# A nanobody against a DUF4298 protein

A tryptophan sits in a loop of the target, a DUF4298 domain-containing protein from Flavobacteriaceae, beside helices bearing hydrophobic and acidic side chains. The binder is a nanobody, numbered sequentially along its chain. All structures and binding effects here, however believable, are computed rather than measured.

Target: MTYIQVIIEIIKNVNSRIDEQTNLIWTKYDRASDIKSELETDIKDFENGNLEKLEKYSLYFGPTGTFQEISIPNGWGEDFILMANQFDELYEKIKAST

Starting nanobody: QVQLQESGGGLVQAGGSLRLSCAASGNISSNTPLGWYRQAPGKEREFVAGIFSGIPAYADSVKGRFTISRDNAKNTVYLQMNSLKPEDTAVYYCAAYISRARQFYWGQGTQVTVSS

The nanobody's CDR1 and CDR2 gather around that tryptophan, W26. CDR3 lies against target I72 and I81 and reaches D88, while framework F47 and R45 meet target P73 and E78. Each mutant is built on, and compared with, the template: the best design so far. Mutations always refer to the binder.

## Around W26, E69 and P63

The first mutant combines S29T in CDR1 with S53R in CDR2, replacing serines that have no steady target contact. Adding the pair should tighten binding, and it enters the template. T29 still makes no steady contact, but R53 forms a salt bridge with target E69. That charge pairing may explain the gain, though neither mutation is tested alone.

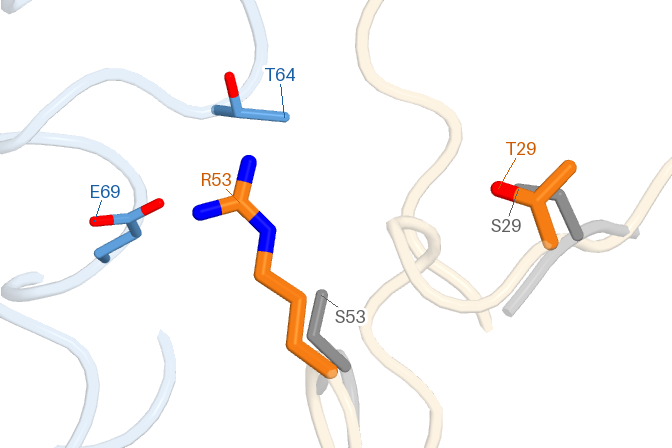
S53R and S29T with target T64 and E69, showing old side chains in gray, new ones in orange and target residues in blue. Dashes in these pictures mark polar contacts in a single prediction; some don't hold up in repeat predictions, and the text doesn't count them.

F52N replaces a CDR2 ring that packs against target W26 and E69. The predicted change in binding is a large decrease. No reliable pose emerges, which suggests that this template depends on the ring's packing.

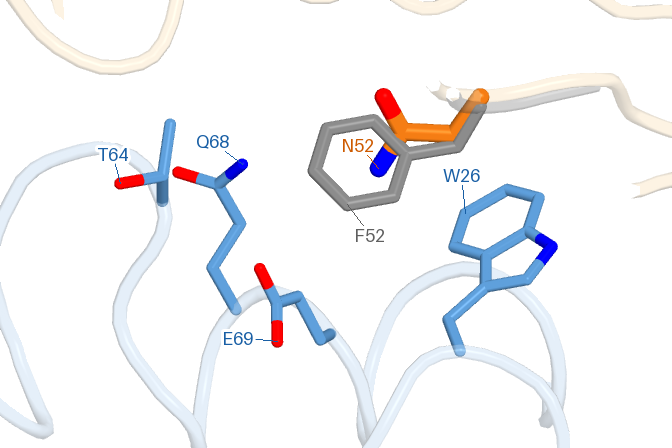
F52N overlaid on the template's pose, with target W26, T64, Q68 and E69.

S99K alters a CDR3 serine that rests on target P63 and hydrogen-bonds to Q68. Predicted affinity is far lower than the template's. The mutant cannot be placed with confidence; a long, charged lysine may not fit where a small hydroxyl group does.

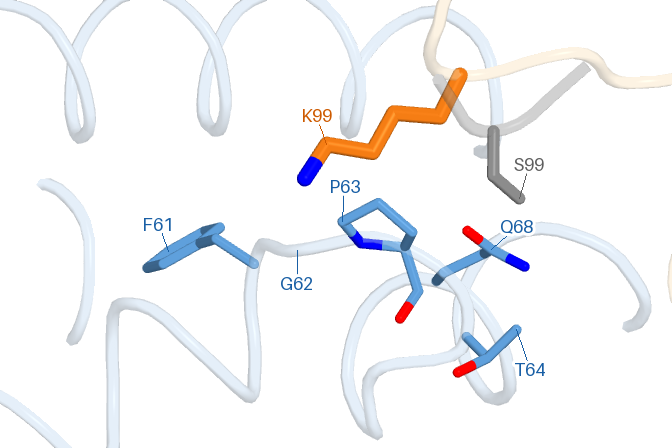
S99K overlaid on the template's pose, with target P63, Q68 and their neighbors.

I55V shortens a CDR2 residue that packs against target I25 and W26 and makes a backbone hydrogen bond to W26. Modelled binding is on par with the template's, so I55 stays. Valine keeps all these contacts, suggesting that isoleucine's extra carbon adds little.

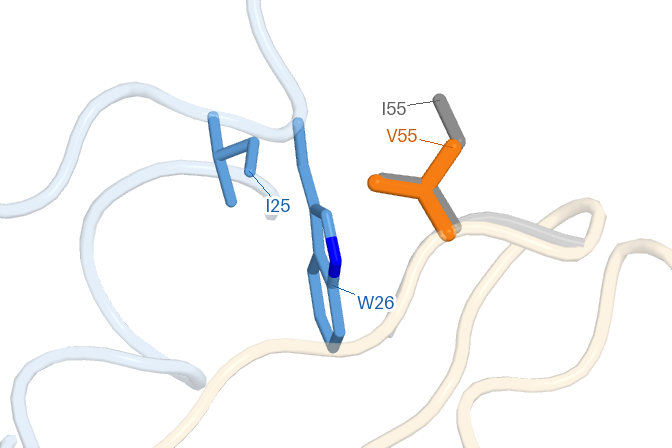
I55V with target I25 and W26.

## The helical face and its edges

P56I changes a CDR2 proline that grazes target I25 and W26, while Y97L changes a CDR3 tyrosine lying on Q68, I72 and I81. The predicted advantage goes to the template by a wide margin. Both new residues keep the old partners, and binder F47 and R102 even gain packing, so contacts do not explain the drop. Losing either the flat ring or proline's rigidity could matter.

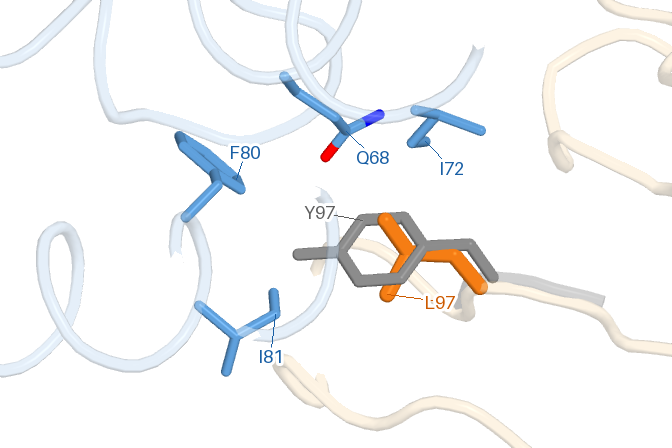
Y97L with target Q68, I72, F80 and I81.

Y97F removes only the hydroxyl from that tyrosine on target Q68, I72 and I81. It likely favors complex formation, and F97 joins the template. The ring keeps its partners, and binder R102 now also packs against I81. This largely hydrophobic patch probably suits a ring with no polar group to bury.

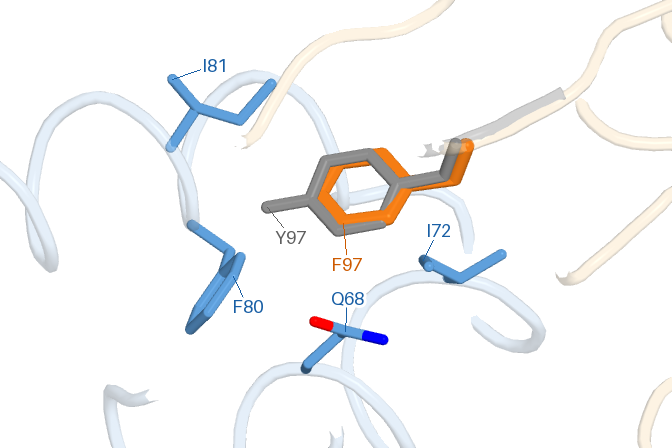
Y97F with target Q68, I72, F80 and I81.

G50K adds a side chain where CDR2 just brushes target W26, and S99R replaces the serine on P63 and Q68. Together they should weaken binding greatly. No dependable pose is found. Either long cation could crowd the interface, and the result echoes S99K.

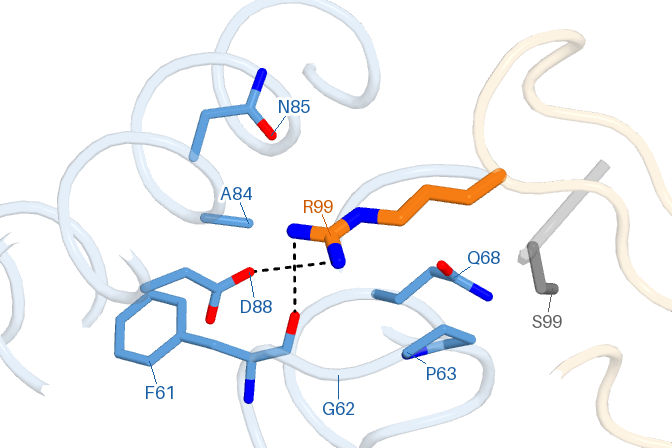
S99R with target P63, Q68, D88 and nearby residues.

Q103Y changes a CDR3 glutamine at the fringe of target I81. The computed effect is a decrease in binding. Tyrosine stays just as peripheral, and binder R45 makes a salt bridge to E78, so the contacts offer no clear cause.

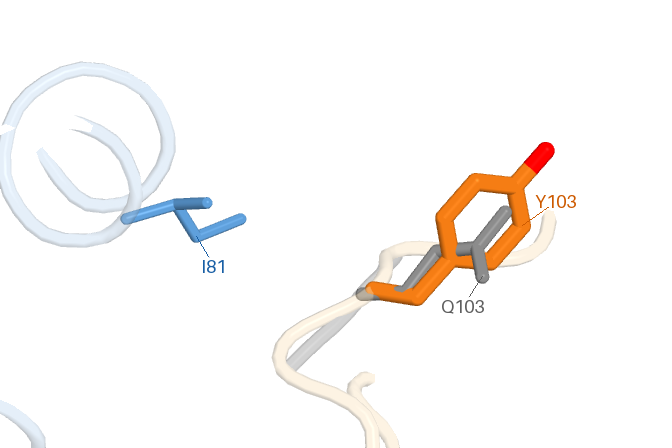
Q103Y with target I81.

Y58R alters a CDR2 residue skimming target N23, F97I replaces the ring on Q68, I72 and I81, and S99Y replaces the serine on P63 and Q68. Expected affinity is much lower. R58 remains marginal, I97 reaches only I72, and Y99 keeps P63 but loses the hydrogen bond to Q68. Binder N31 and F52 gain target T64, while I55 loses I25 and R102 loses N85. A poorer CDR3 fit seems plausible, but the mutations cannot be separated.

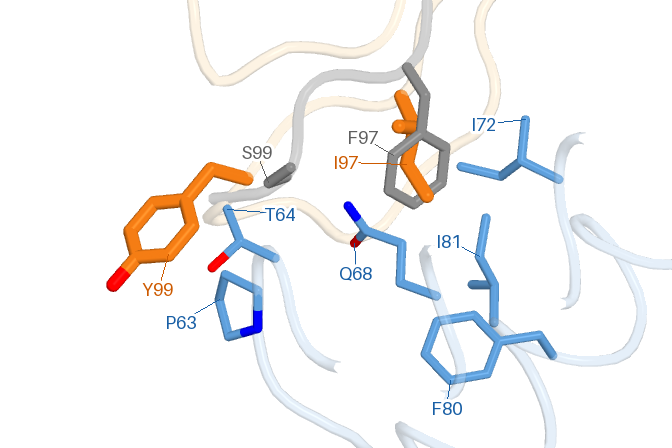
F97I and S99Y with target P63, Q68, I72, I81 and their neighbors.

## From D88 across to W26

G50M, R53K and R102V come together. In this template, G50 only brushes target W26, and R53 only brushes T64. R102, in CDR3, hydrogen-bonds to N85 and the backbone of F61 and A84, packs against I81 and A84, and forms a salt bridge with D88. Modelled binding is far worse than the template's. M50 packs on W26 and binder F97 gains F80, but K53 has no steady partner and V102 retains only I81. Losing arginine's polar network is a likely contributor.

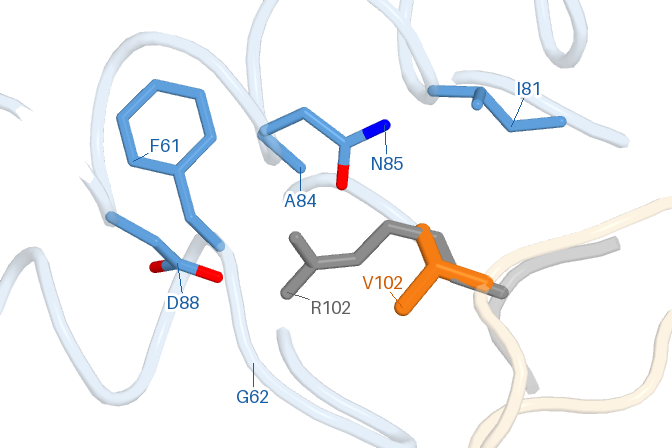
R102V with target F61, A84, N85, D88 and nearby residues.

P33G removes a CDR1 proline nestled against target W26 and I72. The template holds a large predicted advantage. Glycine makes no steady contact and binder R102 loses I81, although R53 regains its salt bridge with E69. Position 33 apparently needs a side chain to fill this hydrophobic space.

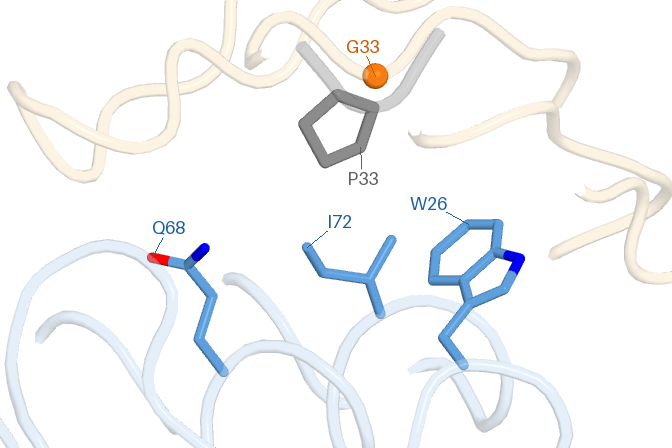
P33G with target W26, Q68 and I72.

G50F, F97W and Q103P alter the glycine near target W26, the ring on Q68, I72 and I81, and the glutamine beside I81. The combination likely disfavors complex formation strongly. Its pose is uncertain; bulkier side chains or proline's restricted backbone could be responsible.

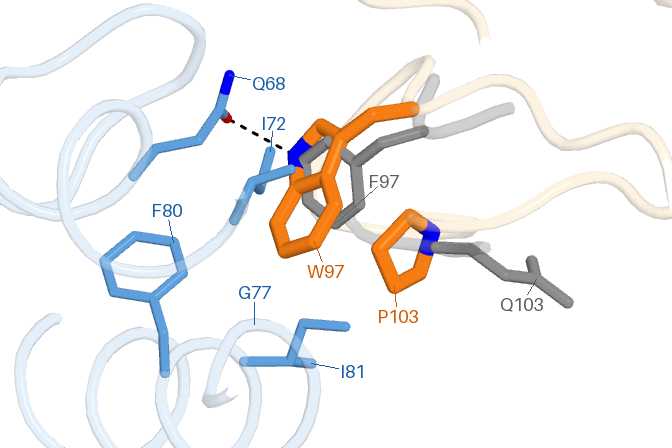
F97W and Q103P with target Q68, I72, I81 and their neighbors.

R102E reverses the charge of the arginine that engages target F61, I81, A84, N85 and D88. This mutation alone should make binding much weaker. No convincing pose remains. Glutamate would be expected to repel D88, and it cannot donate hydrogen bonds to backbone carbonyls.

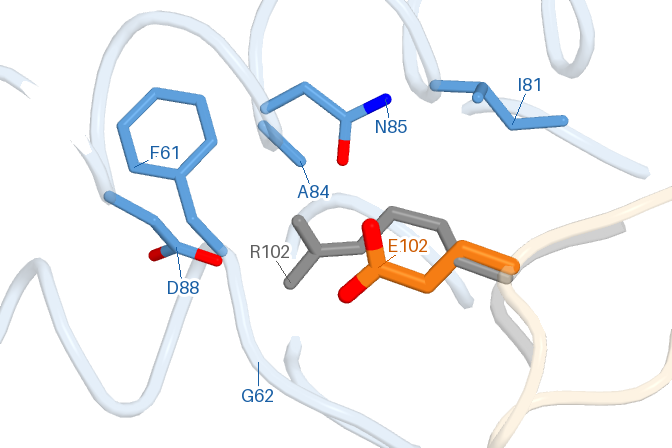
R102E with target F61, A84, N85, D88 and nearby residues.

G50L, F97L and R102N replace the glycine by target W26, the ring on the I72 and I81 patch, and the arginine reaching D88. The computed change is a steep decrease in binding. The complex is not reliably modelled. Asparagine lacks arginine's reach and charge, though either leucine may also contribute.

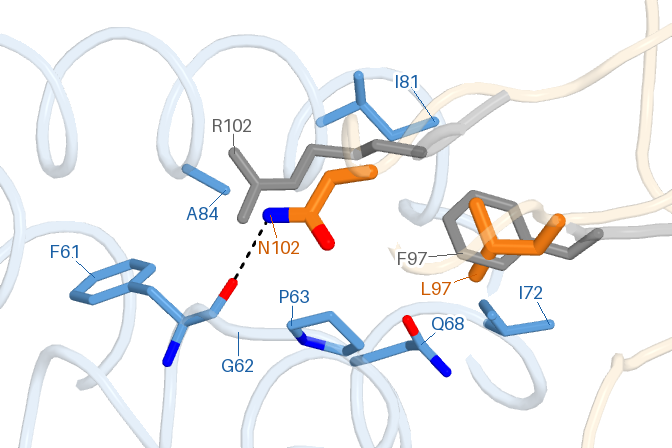
R102N and F97L with target F61, Q68, I72, I81, A84 and nearby residues.

F52H and A57V change CDR2 residues that pack against target W26, with F52 also touching E69, while R102Y replaces the partner of D88. Predicted affinity is far lower. Again no pose can be trusted. Tyrosine cannot form the salt bridge, but disturbed packing around W26 is also possible.

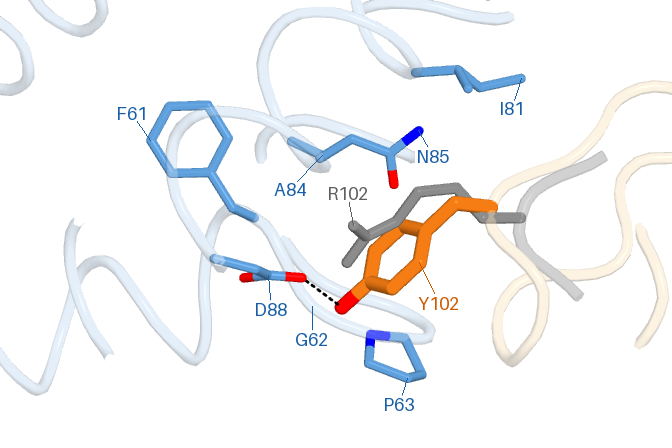
R102Y with target F61, A84, N85, D88 and nearby residues.

P33I changes the proline on target W26 and I72, F52N changes the ring on W26 and E69, and A101E changes a CDR3 alanine with no steady contact. Modelled binding is better than the template's, and all three are kept. I33 holds W26 and I72, while N52 packs on W26 and hydrogen-bonds to E69; E101 has no steady partner. Binder R53 pairs with E69, and F47 and F104 gain I72. F52N alone fared very poorly on an earlier template, so its effect seems to depend on context. Perhaps I33 supplies packing that the ring once provided, but no mutant isolates this.

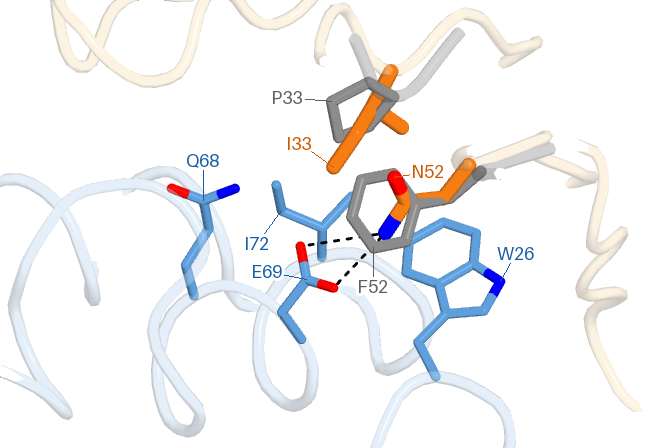
P33I and F52N with target W26, Q68, E69 and I72.

## The whole interface

This last mutant is the best overall, carrying S29T, P33I, F52N, S53R, Y97F and A101E. It is predicted to bind far better than the starting nanobody, with a confidently modelled interface.

Final nanobody: QVQLQESGGGLVQAGGSLRLSCAASGNITSNTILGWYRQAPGKEREFVAGINRGIPAYADSVKGRFTISRDNAKNTVYLQMNSLKPEDTAVYYCAAFISRERQFYWGQGTQVTVSS

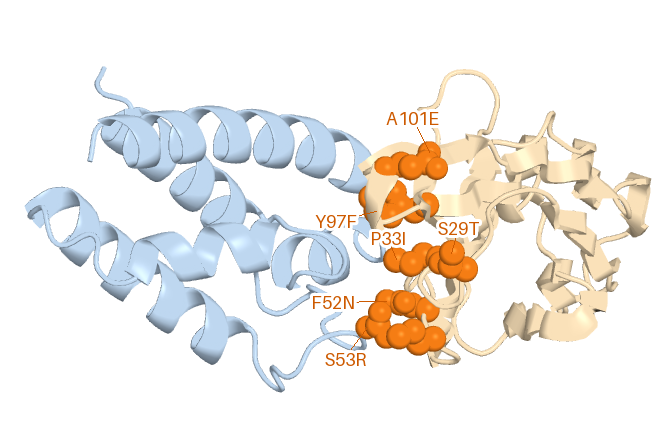
The final complex, with the target pale blue, the binder pale orange and side chains that differ from the start as orange spheres.

The predictions favor hydrophobic cover for target W26, I72 and I81: proline or isoleucine at binder position 33, isoleucine or valine at 55, and phenylalanine at 97, supported by the unchanged F47, A57 and F104. Around that core, they favor R102 for target D88 and its neighbors, a small S99 for P63 and Q68, and R53 near E69, with R45 still facing E78. N52 is favored only in the final combination.

They argue against glycine at 33, large side chains at 99 and replacing R102. Bulk at 50 and aliphatic residues or tryptophan at 97 also look risky, although these appear only alongside other mutations.